# Mutational analysis of a nanobody designed against a MarR-type protein

The nanobody covered a mostly helical surface of its target, an HTH marR-type domain-containing protein. Aliphatic and aromatic side chains lined much of this site, interspersed with acidic residues and arginines. All structures and outcomes described here were computed, and none of the judgments about binding has been checked by experiment.

Target sequence: MEGPGNGAGRMWLIQQRIDSEIGDSGLTRLSWMAAAHVEDSPGLTIGDLAGRLEVGRATAGQLVDRMVQGGWVERWASPDDRRAQIVTATPKARAMLEELAPRQSALEDEILQDLSADERRILLALLERIRARLGR

Starting nanobody: EVQLVESGGGVVQPGGSLRLSCAASGFTIKYYYMAWYRQAAGIERELIASIATNGDTYYVDSVKGRFTISRDNSENTMYLQMNSLRAEDTGLYYCARYRFLLFLFYYWGQGTLVTVSS

This is the structural model for those sequences.
Amino acid sequence: MEGPGNGAGRMWLIQQRIDSEIGDSGLTRLSWMAAAHVEDSPGLTIGDLAGRLEVGRATAGQLVDRMVQGGWVERWASPDDRRAQIVTATPKARAMLEELAPRQSALEDEILQDLSADERRILLALLERIRARLGR
Amino acid sequence: EVQLVESGGGVVQPGGSLRLSCAASGFTIKYYYMAWYRQAAGIERELIASIATNGDTYYVDSVKGRFTISRDNSENTMYLQMNSLRAEDTGLYYCARYRFLLFLFYYWGQGTLVTVSS
């Protein structure tokens, strides 16, 4: 869900930049985000992925279906819960993430360009404190 | 497959030195913010040093001047040179990869143990 008038308005600007920099690479923004999350968190369930992407479970399921059809990810039954599906990245997805890494890096540098080195450090440290409190 | 493998830990006397390595595979290290964390017994993991994509480095005050983070992009490896080690530097040291767009970190392997004792 994108657009002005929700609590994610400022995140919408970041999403817009991802679309313009990443989205013409053979992956949509959501597909790129999904592939990256799956790479960073092996064994991620579709439900967890939906949470990470801030979309509904049905939307995440439809995205994963398209990504399976495109050869980007595979579904597996969770060894811990047969009702849950886990998602793994294929070699095709990992190759595309590596191809896009320079664009990802450049976009991150641009977004952070007005922050000093100390301010970037503080941002990272604060995000880590928040993540640690949430148990992630 | 993405992997980060830490090595170079060991037992050292106070005042001694160690060089930790973080060998990366499955991705190109220079395109990511990379960091070293340490975890002492009973304490949560803490960021101690980082290196940005443009090469800028950061250190927490307790290690500044004693530790040096660096990377060798041709070897796809990050390093932590640790000098003037103290007892409070004892802990398990991890390297991590960060994606700012997703605010994620990887912690790879089991870490490498550094013990500073007489």

Residues were numbered sequentially along each chain, without an antibody numbering scheme. In the starting model, CDR3 residues Arg97 and Arg99 formed salt bridges with target Glu39 and Asp40. The same loop placed Phe100, Leu101 and Leu102 against a largely hydrophobic surface that included target Ile18, Trp32, Met33, Leu107 and Leu112. CDR1 and CDR2 met the target's helical stretch from Glu98 to Asp109. Each variant was built on, and compared with, the best design so far, termed the template.

## 1. Y31G/Y106F

Y31G/Y106F was expected to hurt binding severely. In the template, CDR1 Tyr31 rested on target Ala101, Pro102 and Ser105, whereas CDR3 Tyr106 only grazed target Asp40. The variant could not be placed reliably on the target. Removal of the Tyr31 ring seemed the likelier cause, although the paired mutations could not be separated.

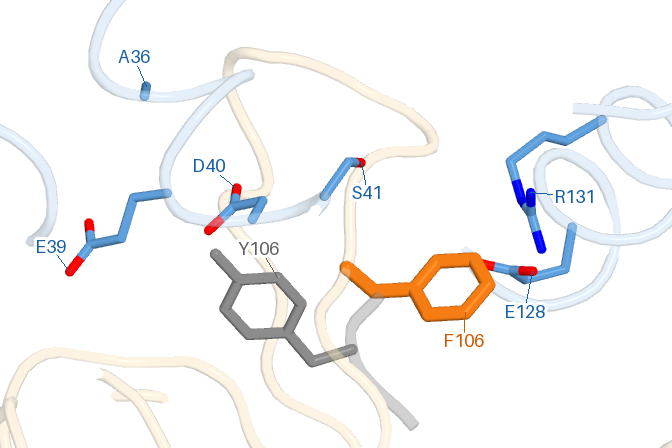
Y106F near target Asp40, Glu128 and Arg131, with the old side chain in gray, the new one in orange and target residues in blue. Throughout, dashed lines are the polar contacts of just the one model drawn; the text follows the consensus of the predictions, so the two can differ.

## 2. Y98F/F103I

The CDR3 pair Y98F/F103I was expected to hurt. Tyr98 had lain against target Leu124, but phenylalanine, which lacks the hydroxyl, held no consistent contact. Ile103 settled against target Leu127, which Phe103 had only brushed. The loss at position 98 may have outweighed this added hydrophobic packing, but neither mutation was examined alone.

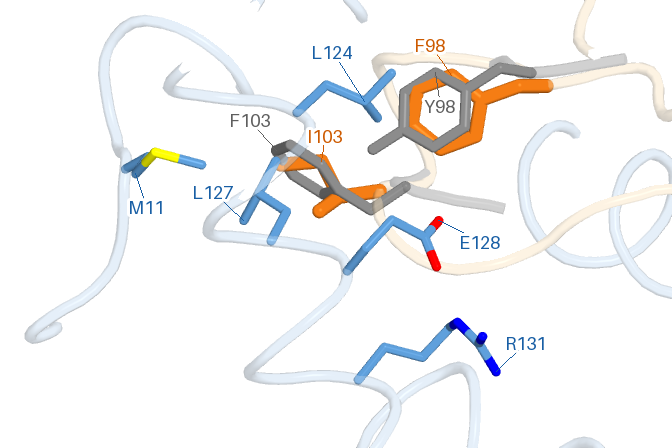
Y98F/F103I with target Met11, Leu124, Leu127, Glu128 and Arg131.

## 3. Y31V

On its own, Y31V was expected to hurt greatly. With valine replacing the CDR1 tyrosine that had covered target Ala101, Pro102 and Ser105, no dependable binding arrangement emerged. These small residues offer a shallow surface suited to a broad ring, and a short, branched side chain probably covered it poorly. The starting design remained the template.

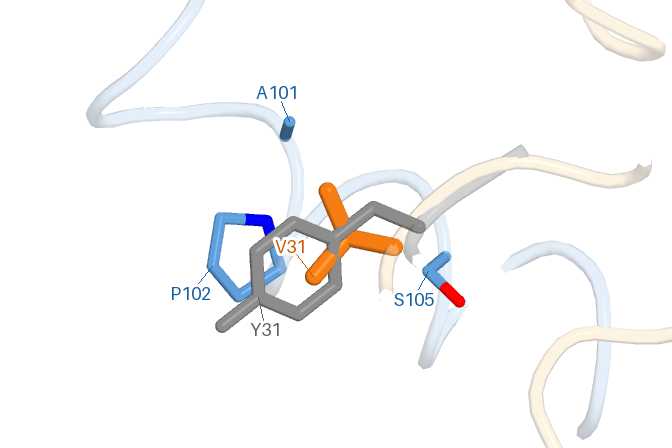
Y31V beside target Ala101, Pro102 and Ser105.

## 4. F105Y/Y106P

F105Y/Y106P, in CDR3, was expected to help and became the template. Whereas Phe105 had scarcely reached target Arg131, Tyr105 packed against target His37, Arg52 and Arg131. Pro106 stayed at the margin, lightly touching target Asp40 and Arg131. Binder Arg99 also gained a hydrogen bond to the backbone of target Ala36 and packing against Gln104.

A hydroxyl-bearing ring plausibly suited these polar surroundings, and proline may have restrained the loop, but the benefit could be assigned only to the pair.

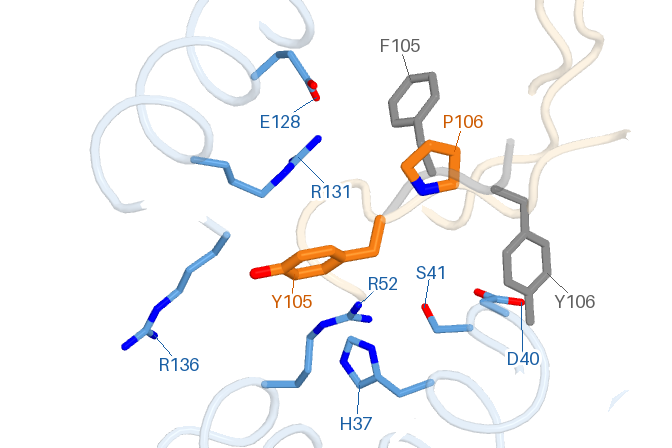
F105Y/Y106P among target His37, Asp40, Arg52, Arg131 and Arg136.

## 5. Y31V/T53S

Combining Y31V with T53S was expected to hurt badly. Val31 still touched target Ala101 and Pro102, and its backbone hydrogen-bonded to Ser105. In CDR2, Ser53 preserved the threonine's hydrogen bond to target Asp109 and also bonded to Ser105, while binder Arg99 lost its bond to the target Ala36 backbone. These modest changes did not account for so large a penalty, although variant 3 suggested that the missing tyrosine ring contributed.

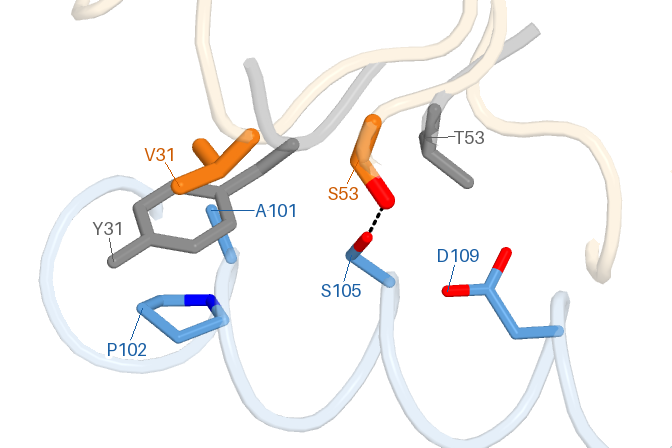
Y31V/T53S alongside target Ala101, Pro102, Ser105 and Asp109.

## 6. T53Q

T53Q was expected to make little difference and was not kept. The longer CDR2 side chain hydrogen-bonded to target Glu108 in place of Asp109, and binder Tyr58 picked up contact with target Asp118. Exchanging one carboxylate partner for its neighbor appeared to be an even trade.

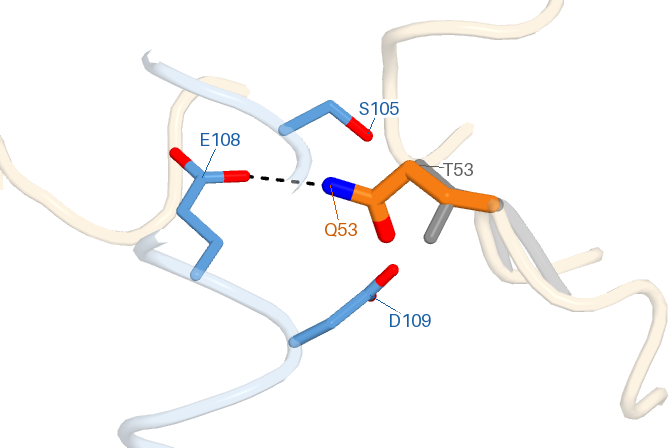
T53Q with target Ser105, Glu108 and Asp109.

## 7. P106Q

The CDR3 mutation P106Q was expected to hurt. Gln106 formed a hydrogen bond to target Glu128, where proline had merely skimmed target Asp40 and Arg131. Binder Tyr58 and Phe103 also gained packing, so the contacts did not explain the decline. Proline may have mattered through its effect on loop shape, and it stayed in the template.

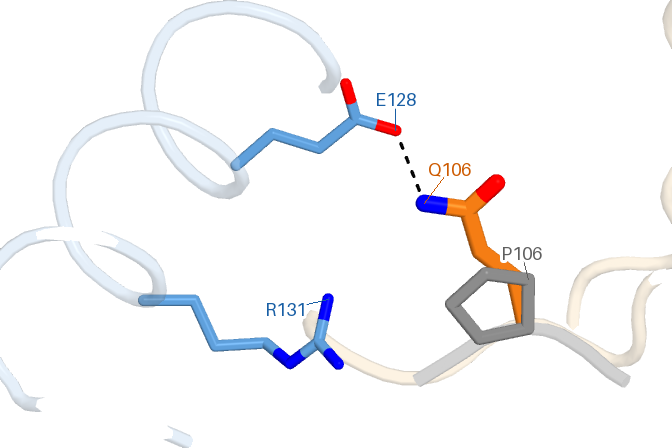
P106Q near target Glu128 and Arg131.

## 8. R97K/L104V

R97K/L104V was expected neither to help nor to hurt, and the template was unchanged. Both CDR3 mutations conserved the original chemistry. Lys97 maintained the salt bridges to target Glu39 and Asp40, suggesting that positive charge was the main requirement there. Val104 retained the leucine's packing against target Leu124 and Leu127 and its backbone hydrogen bond to Arg131. Its added contact with target Glu128 and Arg131 came with no net gain for the pair.

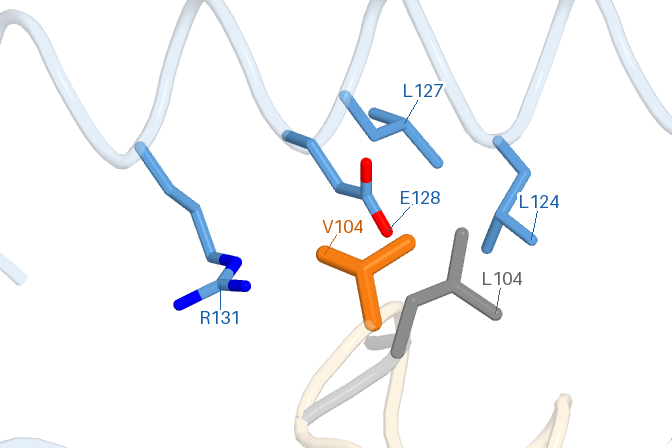
L104V with target Leu124, Leu127, Glu128 and Arg131.

## 9. D56G

No appreciable effect was expected from D56G, which was set aside. CDR2 Asp56 had no persistent partner on the target, and glycine only grazed target Ala117, consistent with a peripheral position. Contacts of binder Leu101 with target Trp32 and of binder Tyr105 with target His37 lapsed without evident cost.

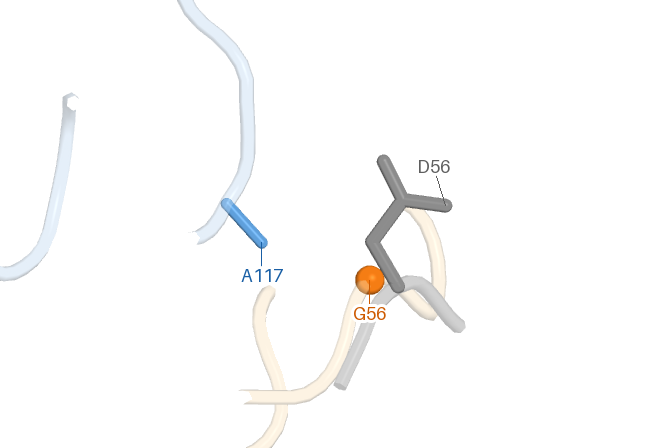
D56G next to target Ala117.

## 10. R99W

R99W was expected to hurt substantially. CDR3 Arg99 had formed salt bridges with target Glu39 and Asp40 and hydrogen bonds with Gln104 and the Ala36 backbone. Tryptophan offered only packing against target Ala36 and Leu97. The disturbance spread along the loop: Arg97 lost its salt bridge to target Glu39, and Leu101 left target Ile18 and Trp32 while gaining Ile111. A bulky, neutral ring was apparently a poor match for this acidic patch.

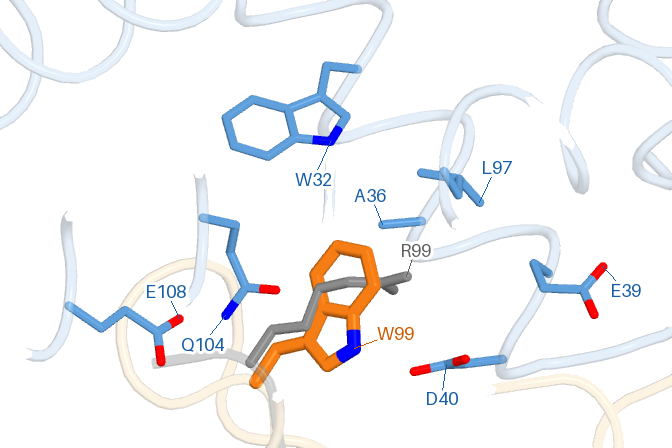
R99W among target Ala36, Glu39, Asp40, Leu97 and Gln104.

## 11. T57I

In CDR2, T57I was expected to help, and it was carried forward. Isoleucine, like threonine, made only glancing contact with target Ala117. Neighboring binder Tyr58 gained packing against target Asp118, but this had also appeared in neutral and unfavorable variants. The contacts therefore left the improvement unexplained.

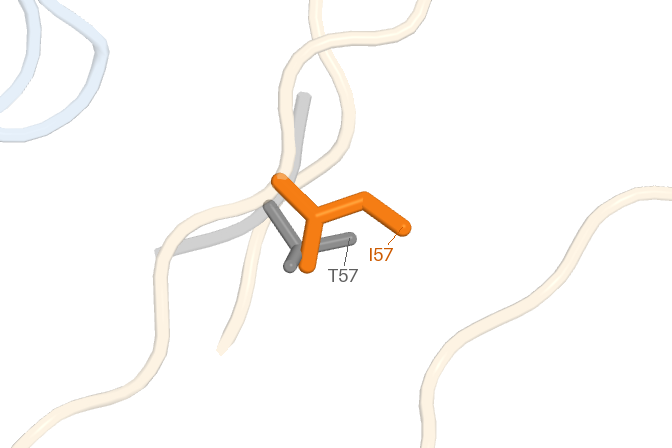
T57I, with no target residue close enough to be drawn.

## 12. R99Q

R99Q was expected to hurt relative to the new template. Glutamine stayed against target Gln104 and hydrogen-bonded to Glu108, but the arginine's salt bridges to target Glu39 and Asp40 were gone. Binder Arg97 again lost its pairing with target Glu39. New CDR3 contacts, including a hydrogen bond from the Leu102 backbone to target His37, did not compensate. Together with R99W, this suggested that position 99 needed positive charge and reach that neither polarity nor bulk could replace.

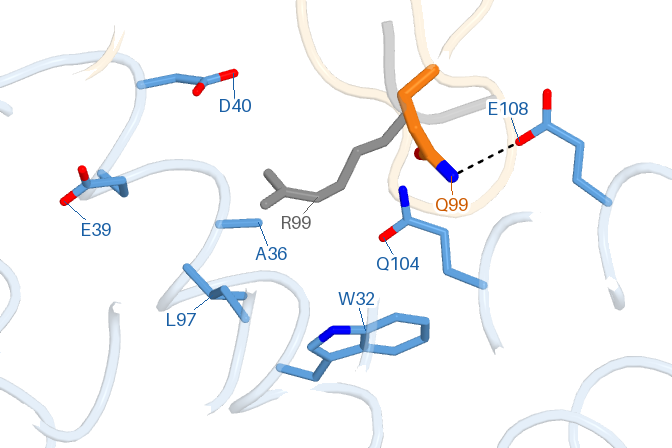
R99Q with target Glu39, Asp40, Gln104 and Glu108.

## 13. F100D/Y105W

Together, the CDR3 mutations F100D/Y105W were expected to hurt. Phe100 had nestled against target Glu108, Leu112, Arg120, Leu123 and Leu124, with its backbone hydrogen-bonded to Glu108. Aspartate gave up these interactions and placed a negative charge beside that glutamate. Trp105 kept contact with target His37 and Arg52 but lost Arg131.

Elsewhere, binder Arg97 lost its salt bridge to target Glu39, and binder Arg99 its hydrogen bond to target Gln104. Repulsion and lost hydrophobic burial at position 100 were plausible causes, although Y105W may have contributed.

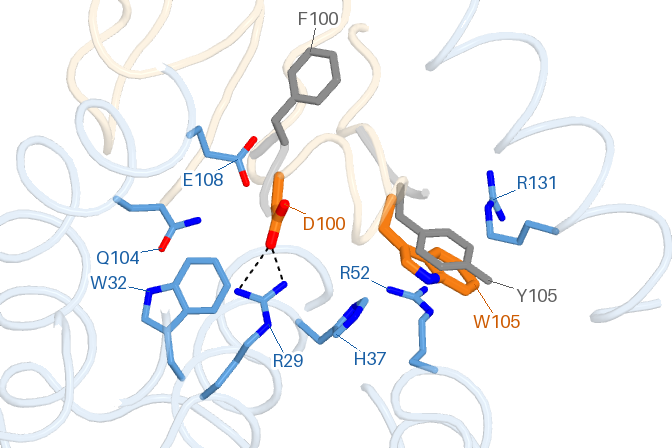
F100D/Y105W amid target Trp32, His37, Arg52, Glu108 and Arg131.

## 14. Y31W/R97Q

Y31W/R97Q was expected to hurt severely. In CDR1, Trp31 covered target Ala101, Pro102 and Ser105, as tyrosine had. In CDR3, neutral Gln97 lost the salt bridges to target Glu39 and Asp40 and only brushed the latter. Binder Arg99 also lost its salt bridge to target Glu39, and binder Phe100 withdrew from target Arg120 and Leu124. The tolerance of lysine in variant 8 pointed to the missing charge, but a cost from the larger ring could not be excluded.

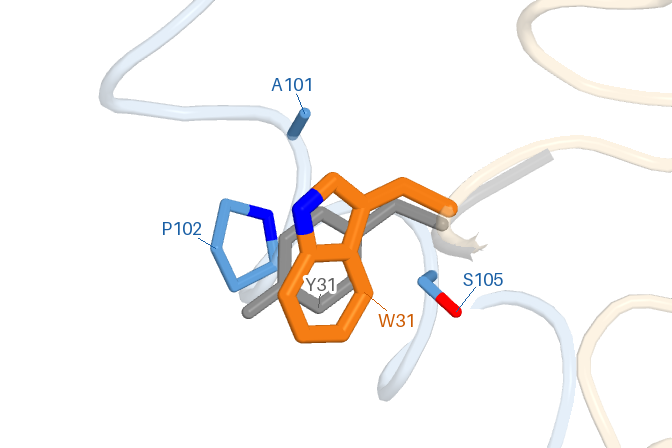
Y31W beside target Ala101, Pro102 and Ser105.

## 15. T28E/R99Q

The combination T28E/R99Q was expected to hurt greatly. CDR1 Thr28 had hydrogen-bonded to target Glu98 through both backbone and side chain, whereas Glu28 made no lasting contact, perhaps because the carboxylates repelled each other. Gln99 retained only packing against target Gln104, and binder Val2 and Arg97 lost their interactions with target Glu39. The penalty exceeded that of R99Q alone on the same template, implying an added cost from T28E.

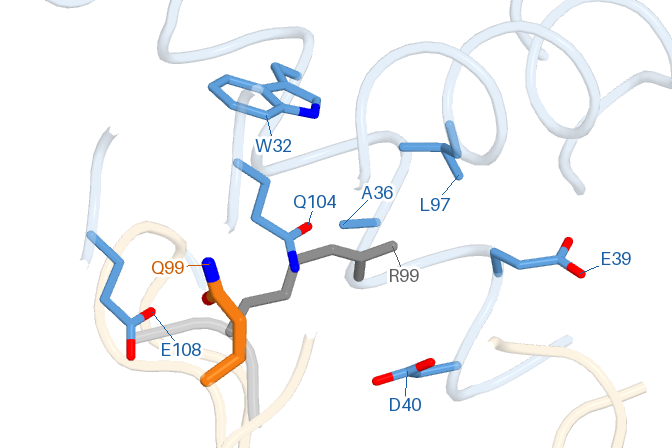
R99Q near target Ala36, Glu39, Asp40 and Gln104.

## 16. L104G

L104G was expected to help and was adopted. Glycine gave up the packing of CDR3 Leu104 against target Leu127 and Arg131 but preserved the backbone hydrogen bond to Arg131. Its neighbors in the loop gained contacts: the Phe103 backbone bonded to target Arg131, Tyr105 reached target Arg136, and Leu101 met target Gln104. Removing the side chain may have let the loop settle in a way that neither leucine nor valine allowed.

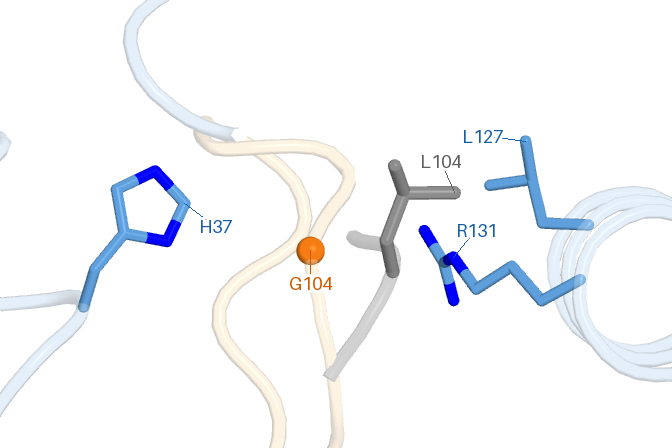
L104G with target His37, Leu127 and Arg131.

## Final design

The best design carried T57I/L104G/F105Y/Y106P. Together, these mutations were expected to help greatly relative to the starting nanobody, and the interface was predicted with confidence.

Final nanobody: EVQLVESGGGVVQPGGSLRLSCAASGFTIKYYYMAWYRQAAGIERELIASIATNGDIYYVDSVKGRFTISRDNSENTMYLQMNSLRAEDTGLYYCARYRFLLFGYPYWGQGTLVTVSS

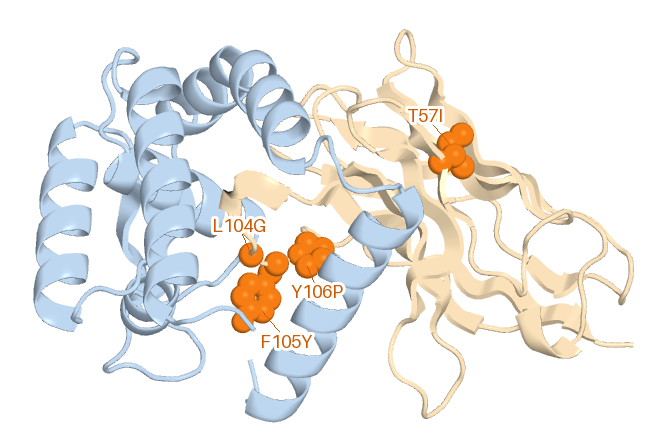
The final complex, with the target in pale blue, the binder in pale orange and side chains that differ from the start as orange spheres.

## What the target favored in a binder

The predictions favored a CDR3 that combined positive charge with hydrophobic packing. Arginine at binder position 99 and arginine or lysine at 97 matched target Glu39 and Asp40. Phe100, Leu101 and Leu102 covered the adjoining nonpolar surface, although the two leucines were never varied. Farther along the loop, the preferred combination was Gly104, Tyr105 and Pro106, with backbone hydrogen bonds to target Arg131 and the tyrosine ring set among target arginines.

In CDR1, the models favored tyrosine at position 31, over target Ala101 and Pro102, and a small hydrogen-bond donor, threonine, at 28, facing target Glu98. CDR2 was more permissive, accepting glutamine at 53 and glycine at 56 and preferring isoleucine at 57 for no clear reason.

The predictions argued against neutral residues at binder position 99, small side chains at 31 and glutamine at 106. Paired mutations also cautioned against neutralizing position 97 and against acidic residues at 28 or 100, next to target glutamates. New contacts elsewhere did not make up for losing the salt bridges or the Tyr31 ring.